# Designing a minibinder against immunity protein 50

A tyrosine lies midway along the strand at the center of this binding site, with a helix nearby and a loop trailing from the strand's end. The target is immunity protein 50 of a polymorphic toxin system from Bacteroidota, possibly one domain of it, and the binder is a 76-residue miniprotein.

Target sequence: MNEQVIGSINALLQRHQWCDFEIIEMKEDLRVGARTSFNPDYDFTIVFKSVFFVQCLSKWKTDTSVQAFSIPETAERKTINIQYGIEQGYTLFKIQPEDLNAPIYISSKHIILYQVTPAAQHNST

Starting binder: SLNIPGYIEVGLEVTDDGKIRFSMARPSLEDVDEAIKIIRERAEEVLNKEQLKELDKALKEHKKSDKKEFIVDFPN

Predicted structure:
């Protein structure tokens, strides 16, 4: 389920020396953009669909050598869900920023990984 | 979220009913081979052999179409 998308995100991060994230947009969904170079375009985006709870930095750095994205274990998940009144049917996602103690928590219905690349027969426009 | 001009976008998600969804959009029909390569790389990480065979069939049929967008769901 969502674990497979989380695994793909972590695998994609591990292919890069560094990755900087920022919030693009927060409405019904939370959109997060990722850069792995100095190119201003995002290399991938992550969308948390039907977001219920957000405790997140607007920008953060990631240690790409670790499993930065995870779904918390049952005890941690229950503690956060009870503390913030998170309804059943949401998944709690955890993101560990580089060089910070406090994790990011996001609760949503699901998560989407979008991988973005310039079209081959056109130079990036 | 398929709204970046000049870019191929490949999406991987879990749907409300627990299926694995692959999606793709591209700016022109001529981008299809590169888009197929990207979606296939993502799919190999999560799909079994039978599902990959089904994906390859769906991608082949998509390549024959004049559509710039593709969506397919698999049981998780």

All structures and binding outcomes here come from computation, not from measurement.

In the starting model, the binder's first strand pairs with the target's, backbone to backbone: binder Gly6, Ile8, Val10 and Leu12 hydrogen-bond to target Ala119, Thr117, Gln115 and Leu113, respectively. The binder's first helix also meets the target. Each candidate is made from the best design so far, and its mutations are carried forward only if it improves on that design.

1. E13D shortens binder Glu13, a strand residue resting against target Ile112. Relative to the starting design, it is predicted to weaken the interaction. The candidate cannot be placed reliably on the target. Since the charge is unchanged, the side chain's reach or aspartate's poorer fit to strands may be responsible.

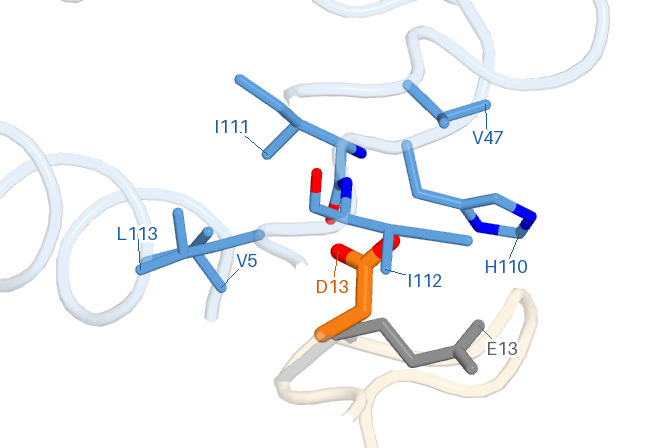
E13D, overlaid on the earlier design's pose near target His110 and Ile112, with the old side chain gray, the new one orange and target residues blue. In every panel, a dashed line is a polar contact in that particular model; some don't hold up in repeat predictions, and the text doesn't count them.

2. G6F puts an aromatic ring on binder Gly6, a loop residue whose backbone hydrogen-bonds to target Ala119. The predicted association is disfavored relative to the starting design. No dependable binding geometry emerges. The loop may need glycine's flexibility, or lack room for a side chain.

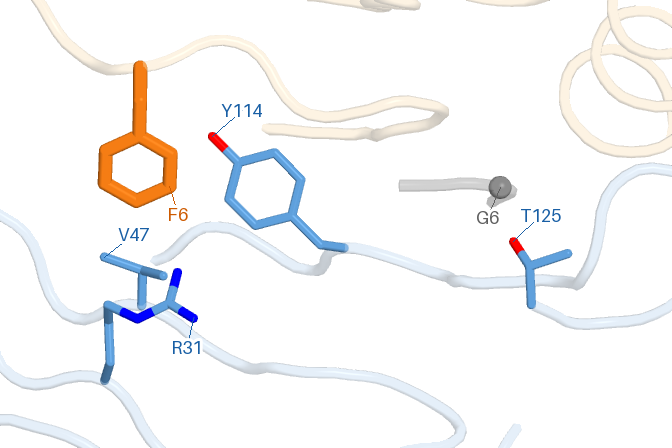
G6F, overlaid on the earlier design's pose, with target Arg31, Val47 and Tyr114.

3. R42M replaces binder Arg42, in the first helix, which hydrogen-bonds to target Gln115 and lies close to target Arg15. The modeled complex suggests much tighter binding, and this becomes the best design so far. Met42 lies against Gln115, while binder Glu45 loses its hydrogen bond to target Ser8. Methionine keeps a long, flexible side chain without the positive charge, so relief of repulsion from Arg15 probably outweighs the lost hydrogen bonds.

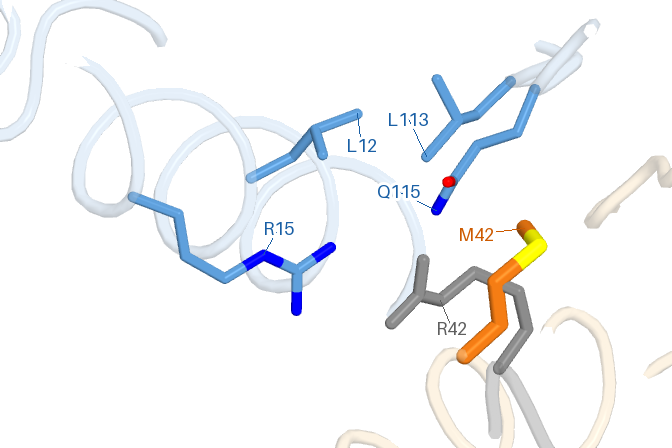
R42M with target Leu12, Arg15, Leu113 and Gln115.

4. L12F/E13L alters neighbors in the binder's strand: Leu12, which touches target Val5 and pairs with target Leu113, and Glu13, beside target Ile112. This candidate's predicted interaction is far weaker than that of the best design so far. Its position on the target is uncertain. The added ring or the lost carboxylate could be at fault.

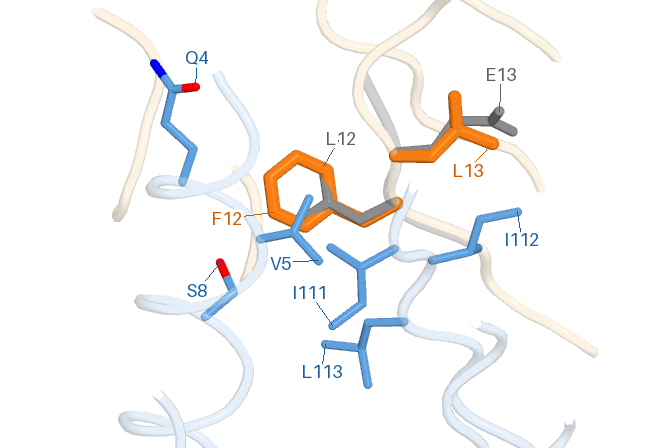
L12F/E13L with target Val5, Ser8, Ile112 and Leu113.

5. E9H exchanges binder Glu9, a strand residue lying against target Tyr114 and Val116, for histidine. The mutation makes the computed interaction much weaker. His9 keeps the Val116 contact but loses Tyr114, and binder Glu30 no longer rests against target His122. A long, acidic side chain may suit this spot better than a compact ring.

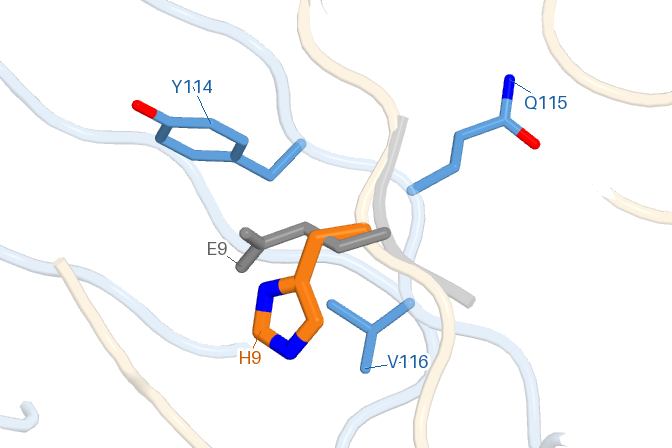
E9H with target Tyr114, Gln115 and Val116.

6. L12M/E13Q/E30Y changes binder Leu12 and Glu13, which meet target Val5, Leu113 and Ile112, along with helix residue Glu30, which hydrogen-bonds to target His122. The predicted association is strongly disfavored. The model settles on no reliable arrangement. The mutations cannot be separated, although every replacement of Glu13 so far has accompanied a loss.

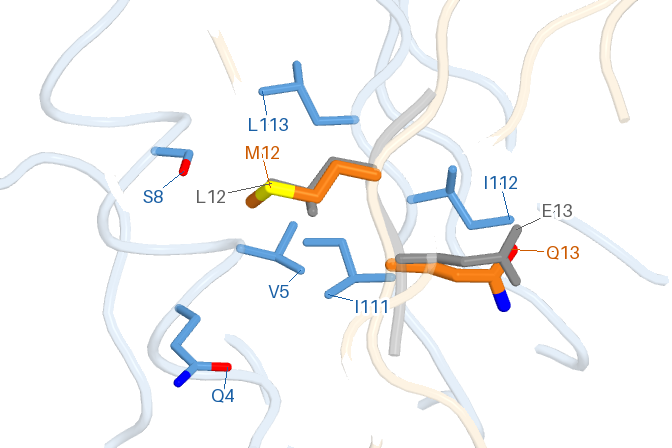
The L12M/E13Q mutations with target Val5, Ile112 and Leu113.

7. D16E lengthens binder Asp16, a loop residue hydrogen-bonded to target His110. The modeled complex suggests tighter binding, and the mutation is kept alongside R42M. Glu16 gives up that hydrogen bond and only grazes target Met1, while binder Leu12 loses contact with target Val5. These contacts do not explain the gain.

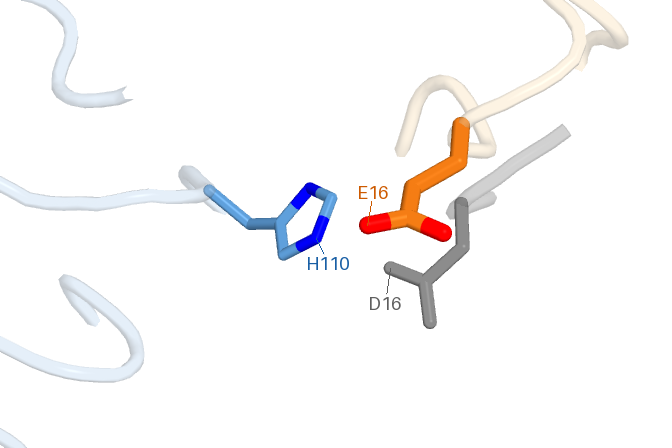
D16E beside target His110.

8. I8F/E30R replaces binder Ile8, which pairs with target Thr117 and rests against it and Ala119, and reverses the charge of binder Glu30, the partner of target His122. The resulting interaction is predicted to be far weaker. No trustworthy pose is found. Phenylalanine may crowd the paired strands, or arginine may be ill suited to the histidine.

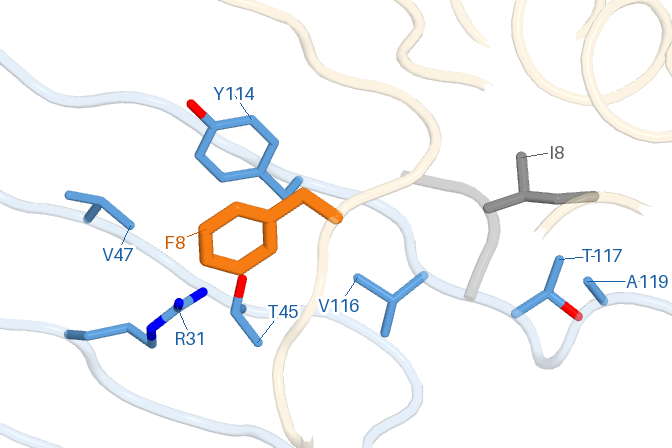
The I8F mutation, overlaid on the earlier design's pose, with target Val116, Thr117 and Ala119.

9. L12Y/I38K changes binder Leu12, paired with target Leu113, and binder Ile38, a helix residue against target Thr117. The predicted interaction is neither stronger nor weaker, so neither mutation is kept. Tyr12 preserves the backbone bond and reaches target Val5 and Ser8, and Lys38 still meets Thr117. Elsewhere, binder Glu9 gains a salt bridge to target Arg31, while binder Met42 leaves Leu113. A ring can evidently fit at position 12, which points toward E13L as the problem in candidate 4.

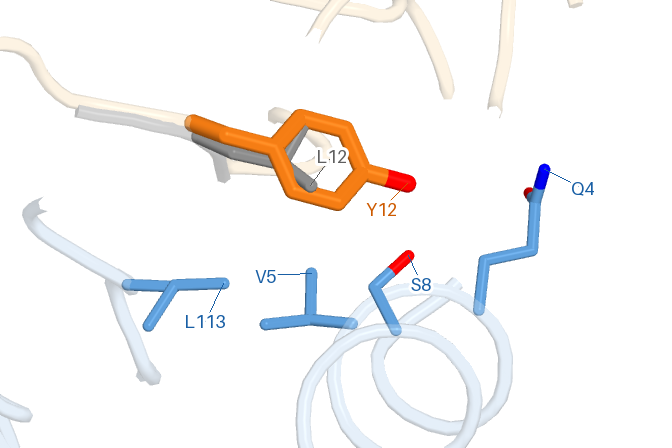
The L12Y mutation with target Val5, Ser8 and Leu113.

10. E30Q neutralizes binder Glu30, which rests against target His122 and hydrogen-bonds to it. The computed association is strongly disfavored relative to the best design so far. Gln30 merely brushes target Ala120. Binder Asp31 also loses its bond to His122, and binder Pro27 yields its contact with target Ala119 to Asp31. In this background, the acid may help hold the target's loop in place.

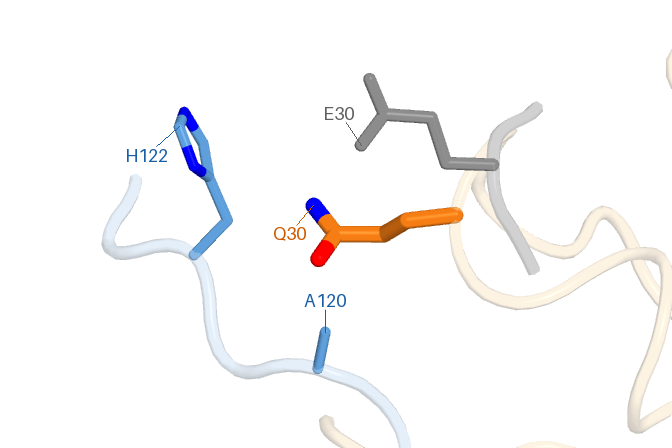
E30Q with target Ala120 and His122.

11. L29Q makes binder Leu29 polar, at a helix position with no consistent target contact. The modeled complex suggests looser binding. Gln29 is also out of contact, yet binder Glu9 shifts from target Val116 to Tyr114, and binder Asp31 loses its bond to target His122. The effect is probably indirect, perhaps through the seating of the helix.

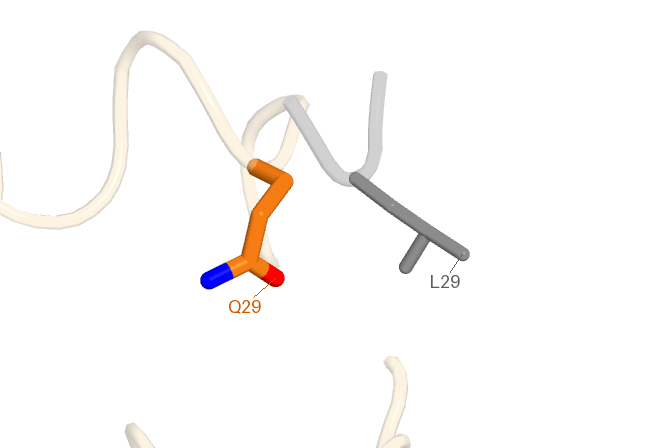
L29Q, with no target residue close enough to draw.

12. V14T/E16L/S28P changes binder Val14, a strand residue against target Met1, and binder loop residues Glu16 and Ser28, which skim target Met1 and His122, respectively. The candidate's predicted interaction is far weaker. Its placement is unresolved. Added polarity at 14, lost charge at 16 or a stiffer backbone at 28 could each contribute.

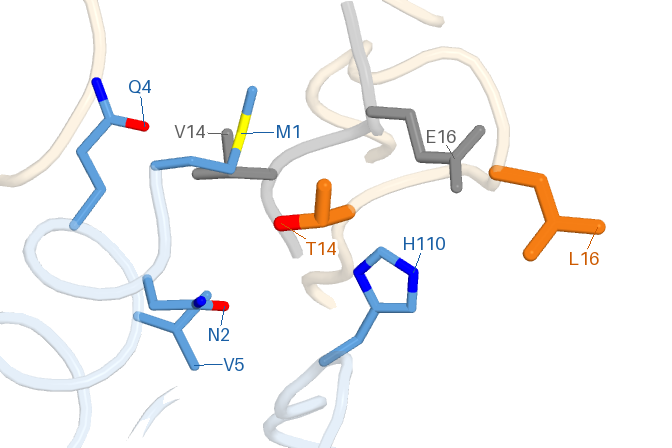
The V14T/E16L mutations with target Met1, Val5 and His110.

13. I36M replaces binder Ile36, a helix residue that does not regularly touch the target. The mutation makes the computed interaction much weaker. Met36 likewise stays clear, while binder Leu12 regains target Val5 and binder Glu9 loses target Val116. Such small shifts do not account for so large a loss.

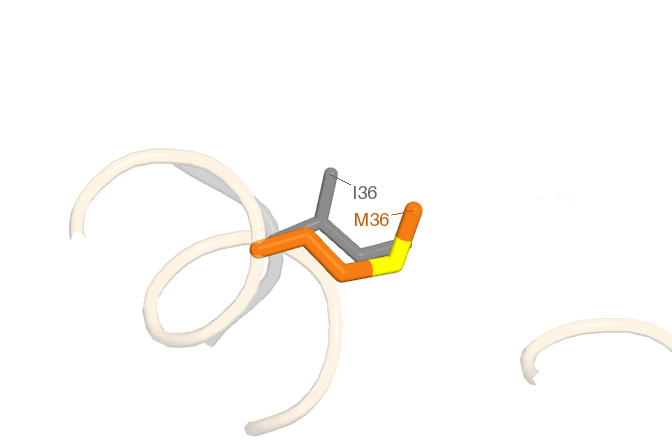
I36M, with no target residue within drawing range.

14. R26Y/E30Q changes binder Arg26, a loop residue without a lasting target contact, and binder Glu30, hydrogen-bonded to target His122. The predicted association is favored, and both mutations are carried forward. Tyr26 makes no stable contact, but Gln30 lies against target Ala120. Binder Asp31 trades His122 for contact with target Ala119 and a hydrogen bond to the Ala120 backbone. Because E30Q alone fared badly in the same background, R26Y makes the difference, perhaps by repositioning the start of the helix. It is not tested alone.

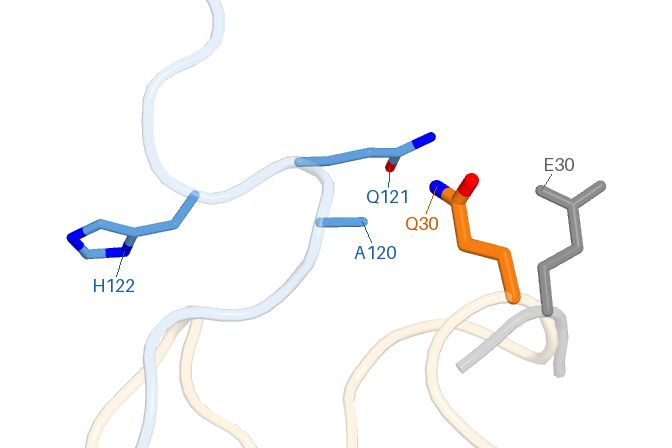
The E30Q mutation with target Ala120, Gln121 and His122.

15. A58L enlarges binder Ala58, in the second helix and away from the interface. The modeled complex suggests essentially unchanged binding, and the mutation is dropped. Leu58 does not reach the target either, which probably explains the indifference.

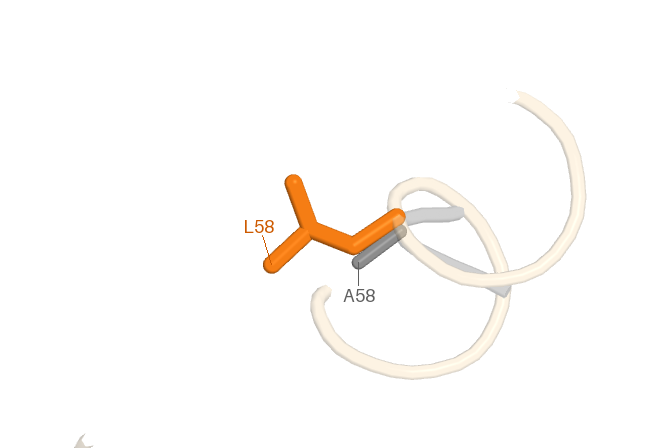
A58L, with no target residue near enough to show.

16. E34A trims binder Glu34, a first-helix residue in glancing contact with target Thr117. The predicted interaction roughly matches that of the best design so far, which stands. Ala34 falls short of the target; binder Tyr7 gains target Val116, and binder Leu12 loses target Val5. The glutamate appears to contribute little.

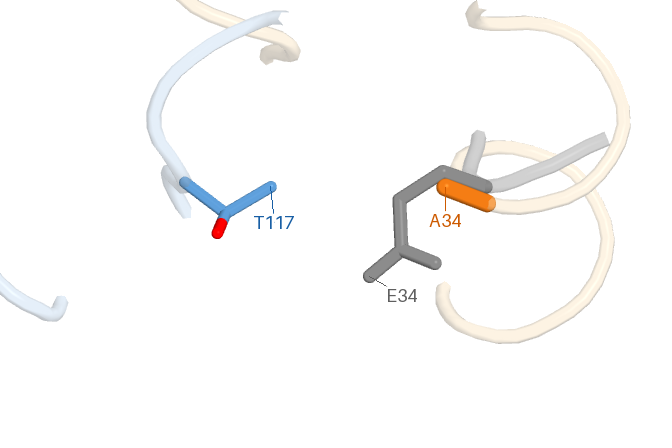
E34A beside target Thr117.

17. N3L/I36M/N76Q changes binder Asn3, a loop residue grazing target Arg31; Ile36, which is out of contact; and the terminal Asn76, hydrogen-bonded to target Gln4. Together they strengthen the predicted interaction, and all are kept. Leu3 and Met36 have no persistent target contacts, Gln76 just reaches target Met1, and binder Val46 now rests against Gln4. The contacts offer little explanation, and no single mutation can be credited, especially as I36M alone was harmful in an earlier background.

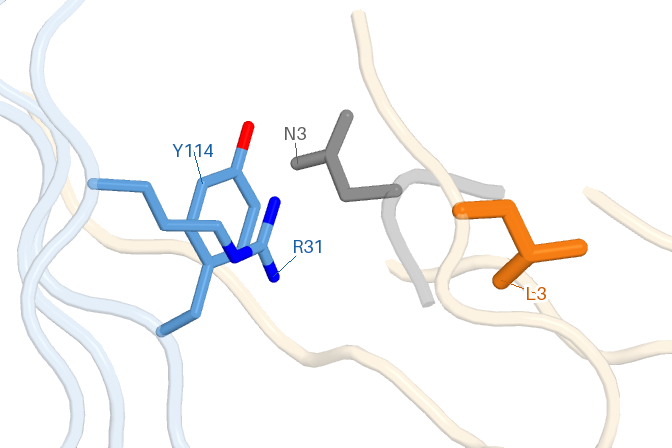
The N3L mutation with target Arg31 and Tyr114.

18. G6M adds a flexible side chain to binder Gly6, the backbone partner of target Ala119. The computed association is disfavored. Met6 keeps the hydrogen bond, but binder Ile8 and Ile38 both lose side-chain contact with target Thr117, despite new contacts elsewhere. As with phenylalanine, a bulky residue here may disturb the end of the strand pairing.

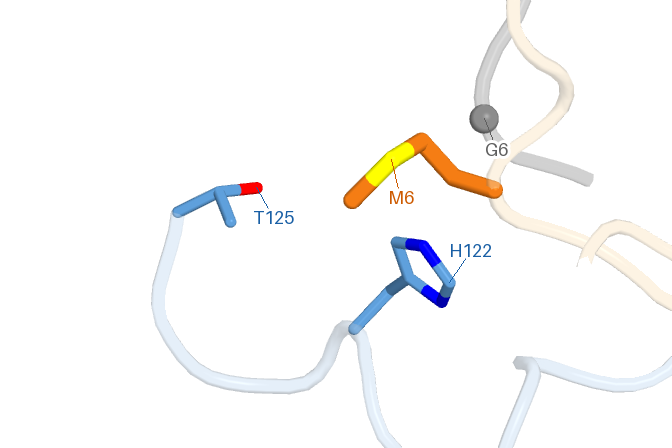
G6M with target His122 and Thr125.

19. Q30E/M42R restores the original residues in place of binder Gln30, which rests against target Ala120 and Gln121, and binder Met42, which lies on target Leu113 and Gln115. The modeled complex suggests looser binding. Glu30 only skims its neighbors, and Arg42 again hydrogen-bonds to Gln115 close to target Arg15. Renewed repulsion would agree with candidate 3, although Q30E may share the blame.

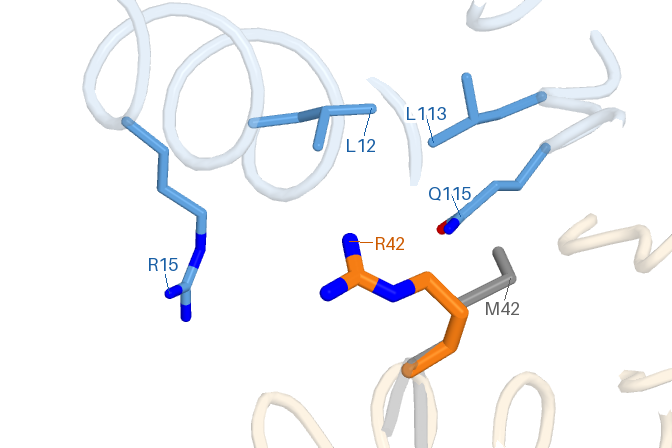
The M42R mutation with target Leu12, Arg15, Leu113 and Gln115.

The best design overall is candidate 17, carrying N3L/D16E/R26Y/E30Q/I36M/R42M/N76Q. Its interface is modeled with confidence, and it is predicted to bind far better than the starting design.

Final binder: SLLIPGYIEVGLEVTEDGKIRFSMAYPSLQDVDEAMKIIREMAEEVLNKEQLKELDKALKEHKKSDKKEFIVDFPQ

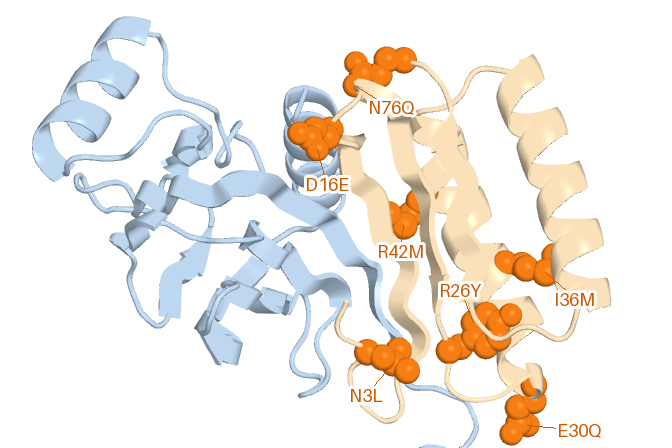
The final complex, with the target pale blue, the binder pale orange and side chains that differ from the start as orange spheres.

Against this target, the predictions favor a binder strand that pairs with target Leu113, Gln115, Thr117 and Ala119. Along it, they favor glycine at binder position 6 and glutamate at 9 and 13. In the final model, Glu9 forms a salt bridge with target Arg31, and Glu13 hydrogen-bonds to target His110 while resting on Ile112. Binder Tyr7, never varied, covers target Val116 through Pro118 and hydrogen-bonds to target Asp41. Binder Ile8 and Val14 supply nonpolar contacts, while position 12 can accept tyrosine, at least alongside I38K. In the following loop, glutamate is preferred to aspartate at 16.

On the binder's first helix, the predictions favor uncharged methionine at 42, over target Leu113 and Gln115, with nearby Glu45 forming a salt bridge to target Arg15. Binder Gln30 and Asp31 engage the target loop around Ala120, though the glutamine is favored only in designs that also carry Tyr26. They argue against a positive charge facing target Arg15, bulk at binder position 6, replacing the strand glutamates, and assuming that helix positions such as 29 and 36 can be changed freely because they do not touch the target.